Q: The target is an oomycete protein containing a UDP N-acetylglucosamine O-acyltransferase C-terminal domain, and the binder is an 84-residue miniprotein.

Target sequence: EVHATAVVHPNAELGPNVLVGPYSVIGPDVVLEADVRLQSHVVIDGKTRMGSGTVVHPFASLGGEPQDKKHRMFAQDESRDLTLTVGSNCVIREHVTVHGSTSYSNAPTSVGDDCWLLCGAHVAHDSQLGRRVVVSNNVCIAGHVSIGDGAIIGGQVGLKQHVSVGPLAMVGGQSAVDGDVLPYGLVVGNRAKLAGLNLIGLRRAGVSRTDIKLLLRVYRYMF

Starting binder: MSFLDRIAKIYGLSPTLKEILRTVLRFAAERGAKRLKRLLIRLLYVLREEKNEPKNKEEADKAFEEAKKTAEKFLKNRKDFDDI

Predicted structure:
């Protein structure tokens, strides 16, 4: 199930029914769980574990070294088991880049289960994405960012280093986010500000109209 | 019993709203005690207002001070609760 043109290091661990498409390159410290499907021209390196059923589209590059000068100054013998974890049943589209964690971090860069990383998105070092996160086209996630479960990041958004986006928050397309986003909040704009709540998410969670109004009053008082 | 379980009983919060508020309060707590305190004060004030709408500024100020006292008491005795 490994194409003849693929380069898979003999130390890489491939689970059952893993597919590796043409011209893909898999490094020595990579673990691919069952039913992972790598299309053509995929690079996976670093100390990366990828959960079952995840599909990676052409020209994605995962597990690469952080874009961080401090990492290079302190990167010596690595005792860590993992620098990147990617969950199960994710969809990773064309030209996505996901970098491993820095040498000074205690945890790998992580992407939870059931995430969609759409074309051209970047997940920088030491960032932590929860489950069911949608990262739209050409989003730039800087280092040390956390994104809670079910959050939706619109196309061409930039998230500043160290920002926390709460679960089920929404970030409008082309926003530049330099501060934390509360759970269920909707933010938009350059230096993005609260514009409302994720009403669809709240209604799907079974929150009544009366309770939504109460929640909005709490949010608006603070912002 | 969690603090928010107690508040939910007093003000009759739905289970769904309670869990969403717990998520929001936990998020604020991770960002610092000052952030959590402000959110708690606002939440408690809004809940009191829903139950007993203040008629004037004096009643509103009193309701706010009571919400503040409640939030401060929780934070001081936080270890006495299983969770937020």
């Amino acid at each position: 199930e490994v194409h003849a043109t693929a380069v898979v290091h003999p130390n890489a661990e491939l689970g059952p029914n893993v597919l590796v498409g043409p011209y893909s390159v898999i490094g020595p410290d990579v673990v691919l769980e069952a039913d992972v499907r790598l299309q053509s021209h995929v690079v996976i390196d670093g100390k990366t574990r990828m959960g079952s059923g995840t599909v990676v589209h052409p020209f994605a590059s995962l597990g690469g070294e952080p874009q961080d000068k401090k990492h290079r100054m302190f990167a010596q013998d690595e005792s860590r088991d993992l620098t990147l974890t990617v969950g199960s049943n994710c969809v990773i589209r064309e030209h996505v880049t996901v970098h491993g964690s820095t040498s000074y971090s205690n945890a790998p860069t992580s992407v939870g289960d059931d995430c969609w990383l759409l074309c051209g998105a970047h997940v920088a070092h030491d960032s932590q994405l929860g489950r069911r996160v949608v990262v739209s086209n050409n989003v730039c996630i800087a280092g040390h960012v956390s994104i809670g479960d079910g959050a939706i990041i619109g196309g061409q958004v930039g998230l500043k280093q160290h920002v926390s986006v709460g679960p089920l928050a929404m970030v409008g397309g082309q926003s530049a986010v330099d501060g934390d986003v509360l759970p269920y909040g909707l933010v938009v704009g350059n230096r993005a500000k609260l514009a409302g709540l994720n009403l669809i998410g709240l209604r799907r969670a079974g929150v009544s109209r009366t309770d939504i109004k109460l929640l909005l009053r709490v949010y608006r008082y603070m912002f | 019993m969690s603090f928010l379980d107690r508040i939910a009983k007093i003000y009759g919060l739905s289970p769904t709203l309670k869990e969403i508020l717990r998520t929001v309060l936990r998020f604020a707590a991770e960002r610092g005690a000052k952030r959590l305190k402000r959110l708690l004060i606002r939440l408690l004030y809004v809940l009191r207002e829903e139950k007993n709408e203040p008629k004037n500024k004096e009643e509103a100020d009193k309701a706010f001070e009571e919400a503040k006292k409640t939030a401060e008491k929780f934070l001081k005795n936080r270890k006495d609760f299983d969770d937020i």

Where do they meet?

A: The binder's second and third helices lie against loops and a helical stretch near the target's C-terminus. Residues numbered above 100 here are the target's, and the rest are the binder's. All structures and binding changes are computed, not measured.

Q: Does p.Leu43Tyr compromise binding relative to the starting design?

A: Yes, severely, by prediction. Both side chains, on the third helix, pack against Val218, so the contacts don't explain the loss. Tyrosine may be too bulky or polar for this spot.

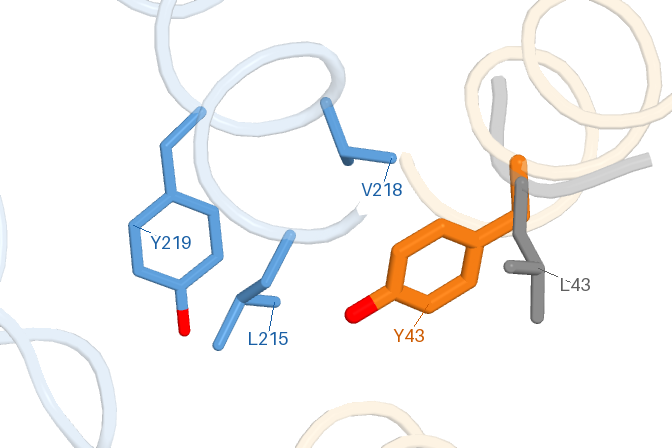
Position 43 with p.Leu43Tyr, the old side chain gray and the new orange, beside target Leu215, Val218 and Tyr219 in blue. These views use one predicted model apiece and draw its polar contacts as dashes; only those that persist from model to model count as bonds in the text.

Q: Does the binder bind better with p.Phe27Leu?

A: No, it is predicted to be far worse. Phe27, on the second helix, spreads across the loop segments Ser164 to Gly166 and Asp180 to Pro183. Leucine only grazes Ser164, and Arg31 loses its hydrogen bond there. This surface seems to need a broad, flat ring.

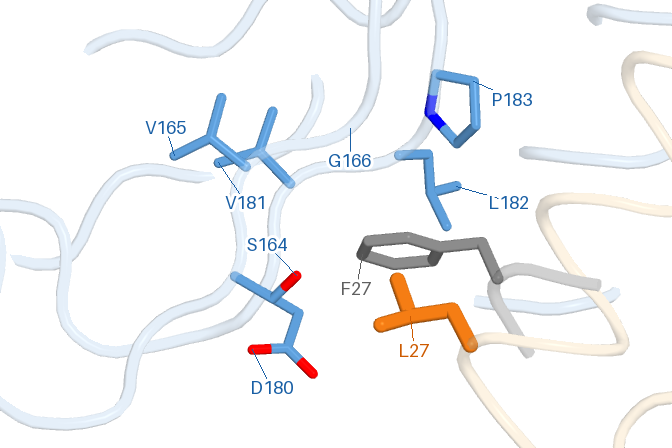
The p.Phe27Leu mutation with target Ser164 to Gly166 and Asp180 to Pro183.

Q: After p.Phe27Ile+p.Arg31Val+p.Leu47Tyr, is binding more or less avid?

A: Much less avid, the prediction suggests, with no reliable placement of the binder. The candidate removes the Phe27 ring, Arg31's bonds to Ser164 and Asp180, and the leucine touching Leu214. Their separate costs are unknown.

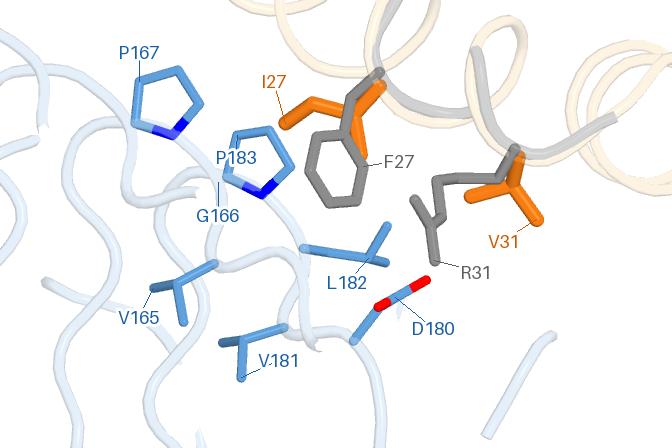
The p.Phe27Ile and p.Arg31Val mutations, overlaid on the earlier pose, near target Val165 to Pro167 and Asp180 to Pro183.

Q: What verdict would you give p.Ile20Met?

A: Favourable; predicted binding goes up, and this becomes the current lead. Methionine packs on Tyr184 and Val207 as isoleucine does, but its helix neighbours gain contacts: Leu17 with Leu214, and Thr23 and Val24 with Tyr184. A flexible, unbranched chain may let the helix settle better.

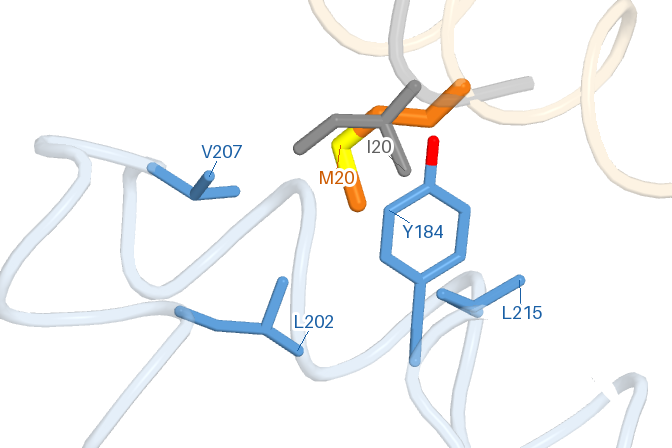
The p.Ile20Met mutation among target Tyr184, Leu202, Val207 and Leu215.

Q: Does p.Val24Phe compromise binding relative to the current lead?

A: Yes, the predicted loss is large. Valine fits against Pro183, Tyr184 and Tyr219. Phenylalanine keeps Pro183 but trades both tyrosines for Leu182, Val218 and Met222, probably because it outgrows valine's niche.

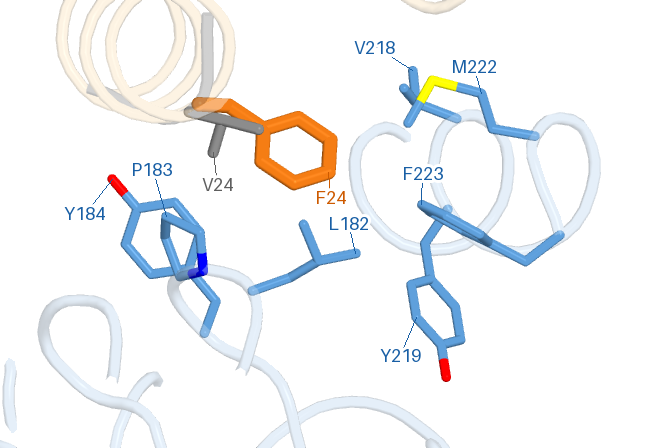
The p.Val24Phe mutation with target Pro183, Tyr184, Tyr219 and Met222.

Q: Is binding better with p.Val46Met?

A: No, it is modelled as worse. Either residue packs from the third helix onto Arg217 and Val218, so the extra length finds no new partner. The contacts leave the drop unexplained.

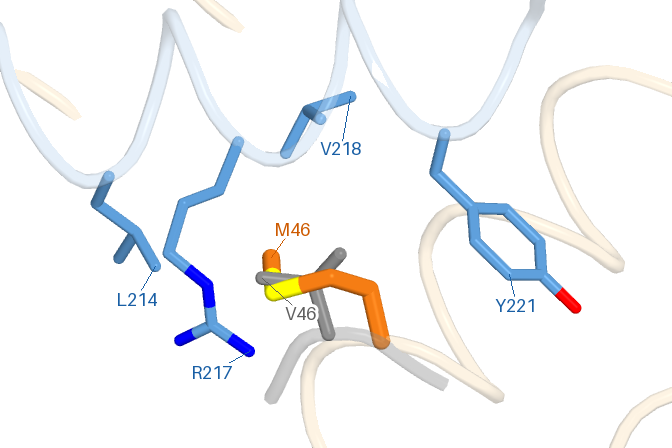
The p.Val46Met mutation facing target Arg217 and Val218.

Q: Does p.Leu25Met+p.Leu39Lys+p.Arg42Lys make the binder more or less avid?

A: Less avid, by prediction. Met25 newly reaches Met222, and Lys39 adds Phe223 to leucine's contact with Met222. Lys42 still packs on Tyr221 and Met222 but lacks arginine's hydrogen bond to the Tyr221 backbone. No single mutation can be blamed.

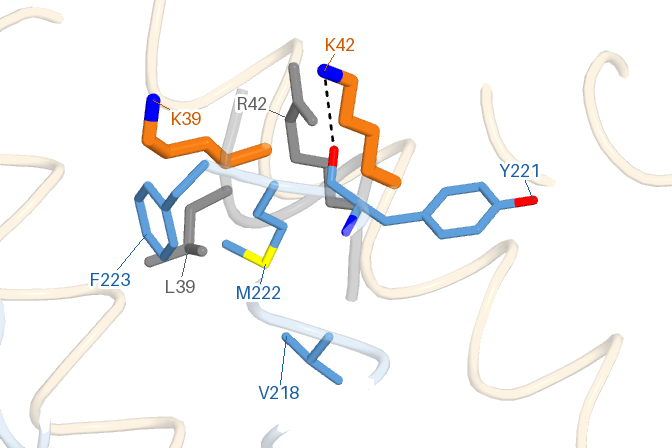
The p.Arg42Lys and p.Leu39Lys mutations near target Tyr221, Met222 and Phe223.

Q: What is the verdict on p.Tyr45Val?

A: Neutral; predicted binding is about flat, and the current lead stays. Neither side chain at this third-helix position touches the target consistently, which may be why the ring is dispensable.

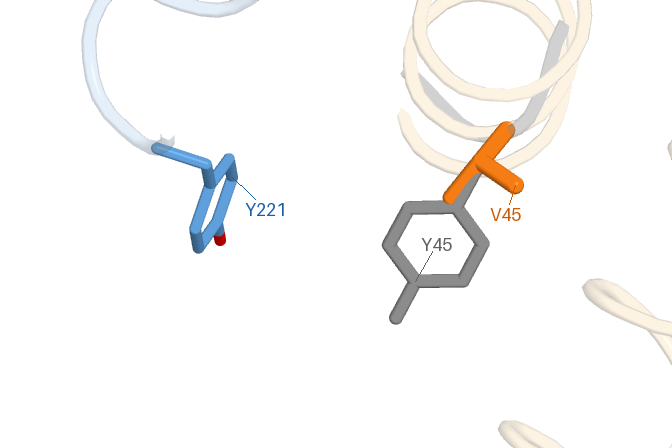
The p.Tyr45Val mutation near target Tyr221.

Q: Does p.Glu50Tyr compromise binding?

A: Yes, according to the prediction. Tyrosine packs on Thr210 and Leu214 and hydrogen-bonds to the Thr210 backbone, but glutamate's salt bridge with Arg217 goes, as does Leu47's contact with Leu214. The charge pair seems worth more than the new packing.

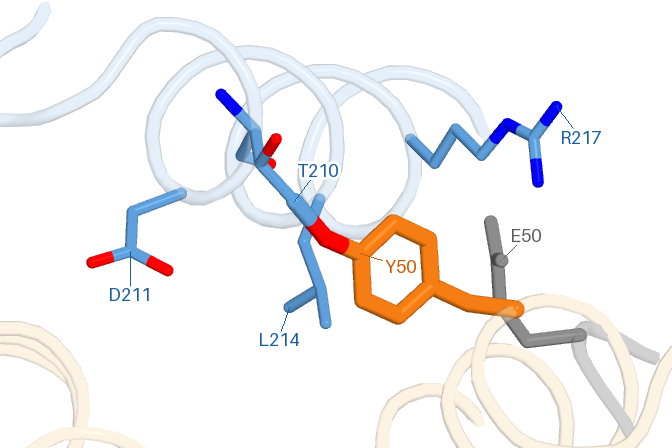
The p.Glu50Tyr mutation with target Thr210, Leu214 and Arg217.

Q: Does the binder do better with p.Met20Phe?

A: No, far worse in the prediction, which finds no dependable pose. A rigid ring may not fit where methionine lies against Tyr184 and Val207.

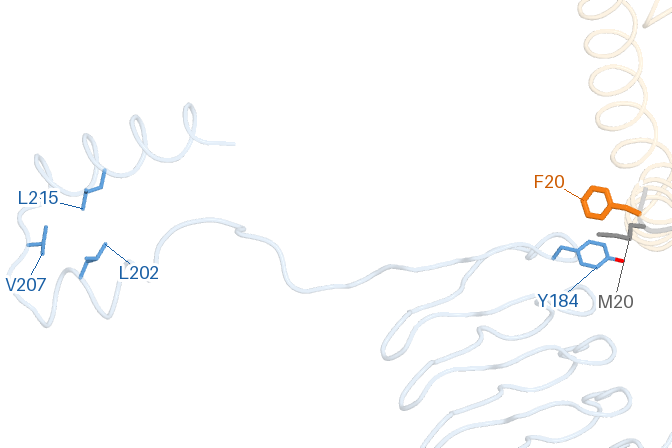
The p.Met20Phe mutation among target Tyr184, Leu202, Val207 and Leu215.

Q: Is it more or less avid after p.Met20Asn?

A: Much less avid, as computed. Asparagine touches and hydrogen-bonds to Tyr184 but loses Val207. A short polar group is probably a poor match for this greasy patch.

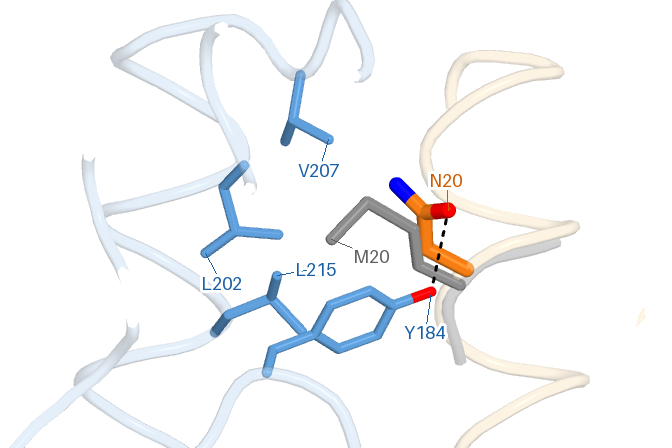
The p.Met20Asn mutation among target Tyr184, Leu202, Val207 and Leu215.

Q: How would you judge p.Met20Leu+p.Glu49Asp+p.Glu50Tyr?

A: Very unfavourable; predicted binding plunges and the pose is uncertain. Met20 and both glutamates that pair with Arg217 change together. Tyr50 already fares worse alone, so this says little about leucine or aspartate individually.

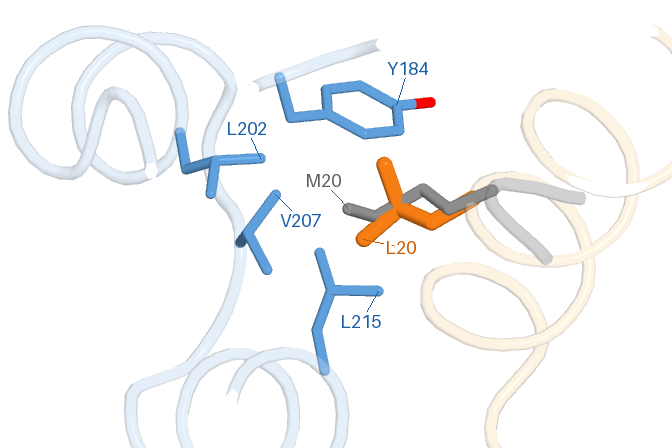
The p.Met20Leu mutation near target Tyr184, Leu202, Val207 and Leu215.

Q: Does p.Val24Gly+p.Arg42Gln+p.Val46Ile compromise binding?

A: Yes, heavily, by prediction. Glycine loses Tyr184 and only brushes Pro183 and Tyr219, while glutamine lacks Arg42's bond to the Tyr221 backbone. Ile46 gains a contact with Tyr221. Glycine plausibly leaves a cavity and loosens the helix, but its effect isn't isolated.

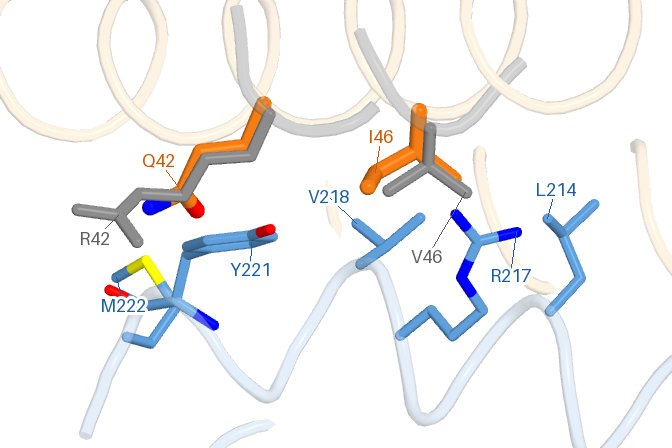
The p.Arg42Gln and p.Val46Ile mutations with target Arg217, Val218, Tyr221 and Met222.

Q: Does the binder bind better with p.Leu17Phe+p.Leu39Lys+p.Tyr45Glu?

A: Yes, it is predicted to, and all three enter the current lead. Phe17 keeps leucine's contacts with Asp211 and Leu214 and adds Leu215. Lys39 extends from Met222 to Phe223, and Glu45 meets Tyr221 where tyrosine has no steady partner. Wider coverage of the target's helical stretch may explain the gain, though the credit can't be divided.

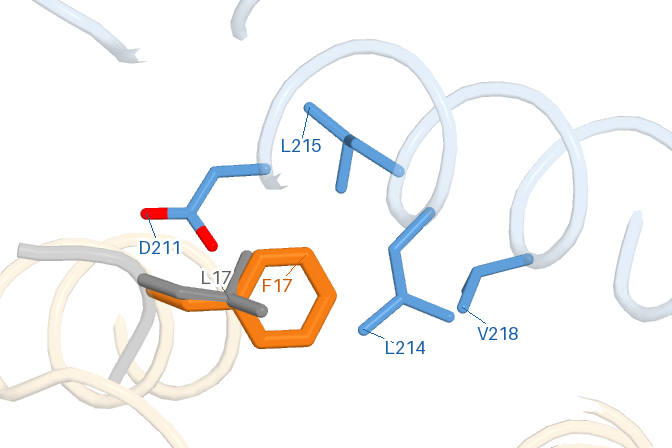
The p.Leu17Phe mutation against target Asp211, Leu214 and Leu215.

Q: After p.Phe27Leu+p.Ala28Leu+p.Glu45Ala, is binding more or less avid?

A: Far less avid, in the prediction. Leu27 retains only Pro183 of the ring's partners, Leu28 touches Phe223 as alanine does, and Ala45 loses Tyr221. The Arg31 bond to Ser164 and the Glu49 bridge to Arg217 also go. Leu27 is the main suspect, given its earlier result alone.

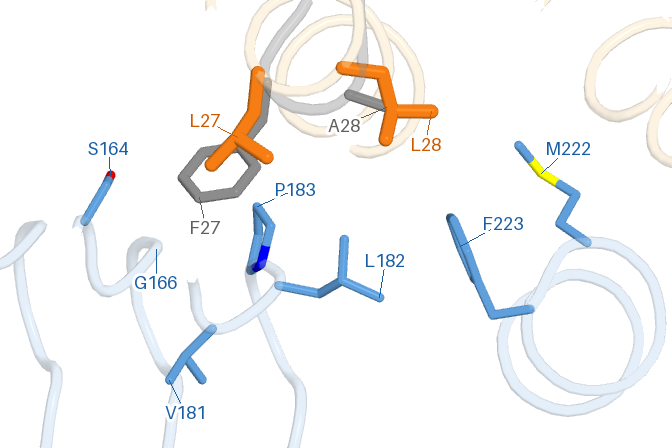
The p.Phe27Leu and p.Ala28Leu mutations near target Ser164, Leu182, Pro183 and Phe223.

Q: What verdict does p.Ala28Ile get?

A: Favourable; predicted binding rises, and it joins the current lead. Both residues pack from the second helix onto Phe223, but isoleucine presumably covers the ring more fully. The gain comes despite Arg31 losing its salt bridge with Asp180.

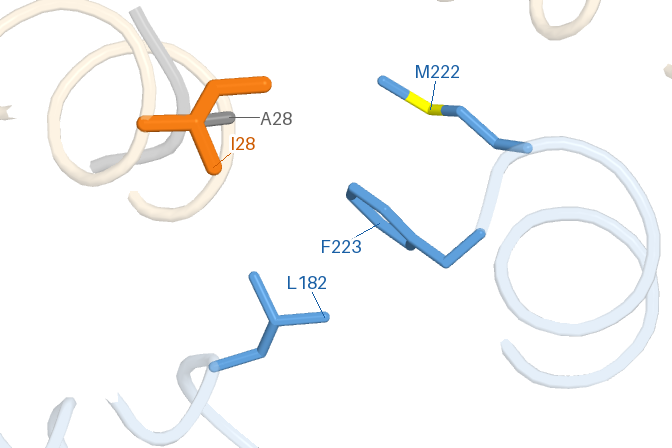
The p.Ala28Ile mutation beside target Leu182, Met222 and Phe223.

Q: Does p.Arg42Lys compromise binding?

A: No, it roughly matches the current lead in the prediction and is not kept. Lysine packs on Tyr221 and Met222 without arginine's backbone hydrogen bond, and Leu47 loses Leu214. New contacts may compensate, including Lys39 bonding to the Met222 backbone and Arg31 regaining Asp180.

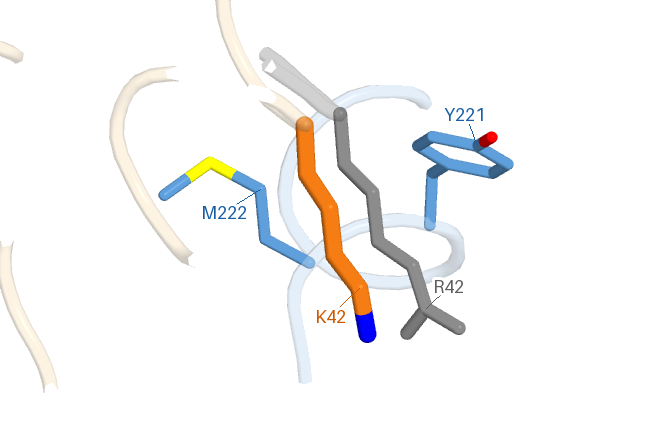
The p.Arg42Lys mutation with target Tyr221 and Met222.

Q: Which design is best overall?

A: The one carrying p.Leu17Phe+p.Ile20Met+p.Ala28Ile+p.Leu39Lys+p.Tyr45Glu. It is predicted to bind far better than the starting design, with a confidently modelled interface.

Final binder: MSFLDRIAKIYGLSPTFKEMLRTVLRFIAERGAKRLKRKLIRLLEVLREEKNEPKNKEEADKAFEEAKKTAEKFLKNRKDFDDI

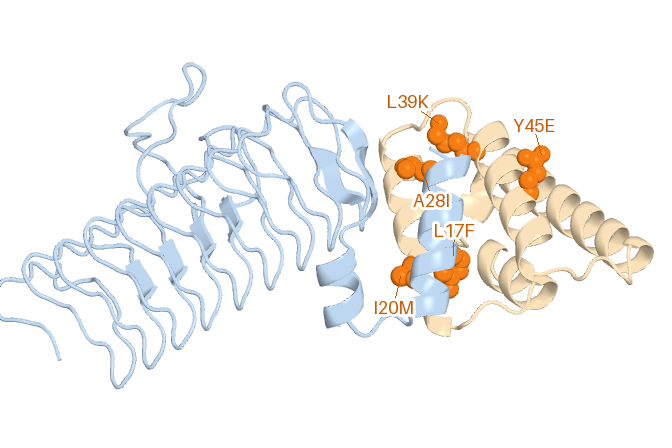
The final complex, with the target pale blue, the binder pale orange and side chains that differ from the start as orange spheres.

Q: What does this target want from a binder?

A: The predictions favour a closely fitted hydrophobic face on the second helix: an aromatic ring at 27 across the target's loops, flexible methionine at 20 against Tyr184 and Val207, compact valine at 24, and isoleucine at 28 on Phe223. On the third helix they favour leucine at 43 and valine at 46 against Val218, with glutamate at 50 joining Glu49 opposite Arg217. Phe17, Lys39 and Glu45 are supported only as a group, and position 42 accepts arginine or lysine.

They disfavour shrinking Phe27, placing phenylalanine at 20 or 24 or tyrosine at 43, putting a short polar residue at 20, lengthening 46 to methionine, and trading Glu50's charge for bulk.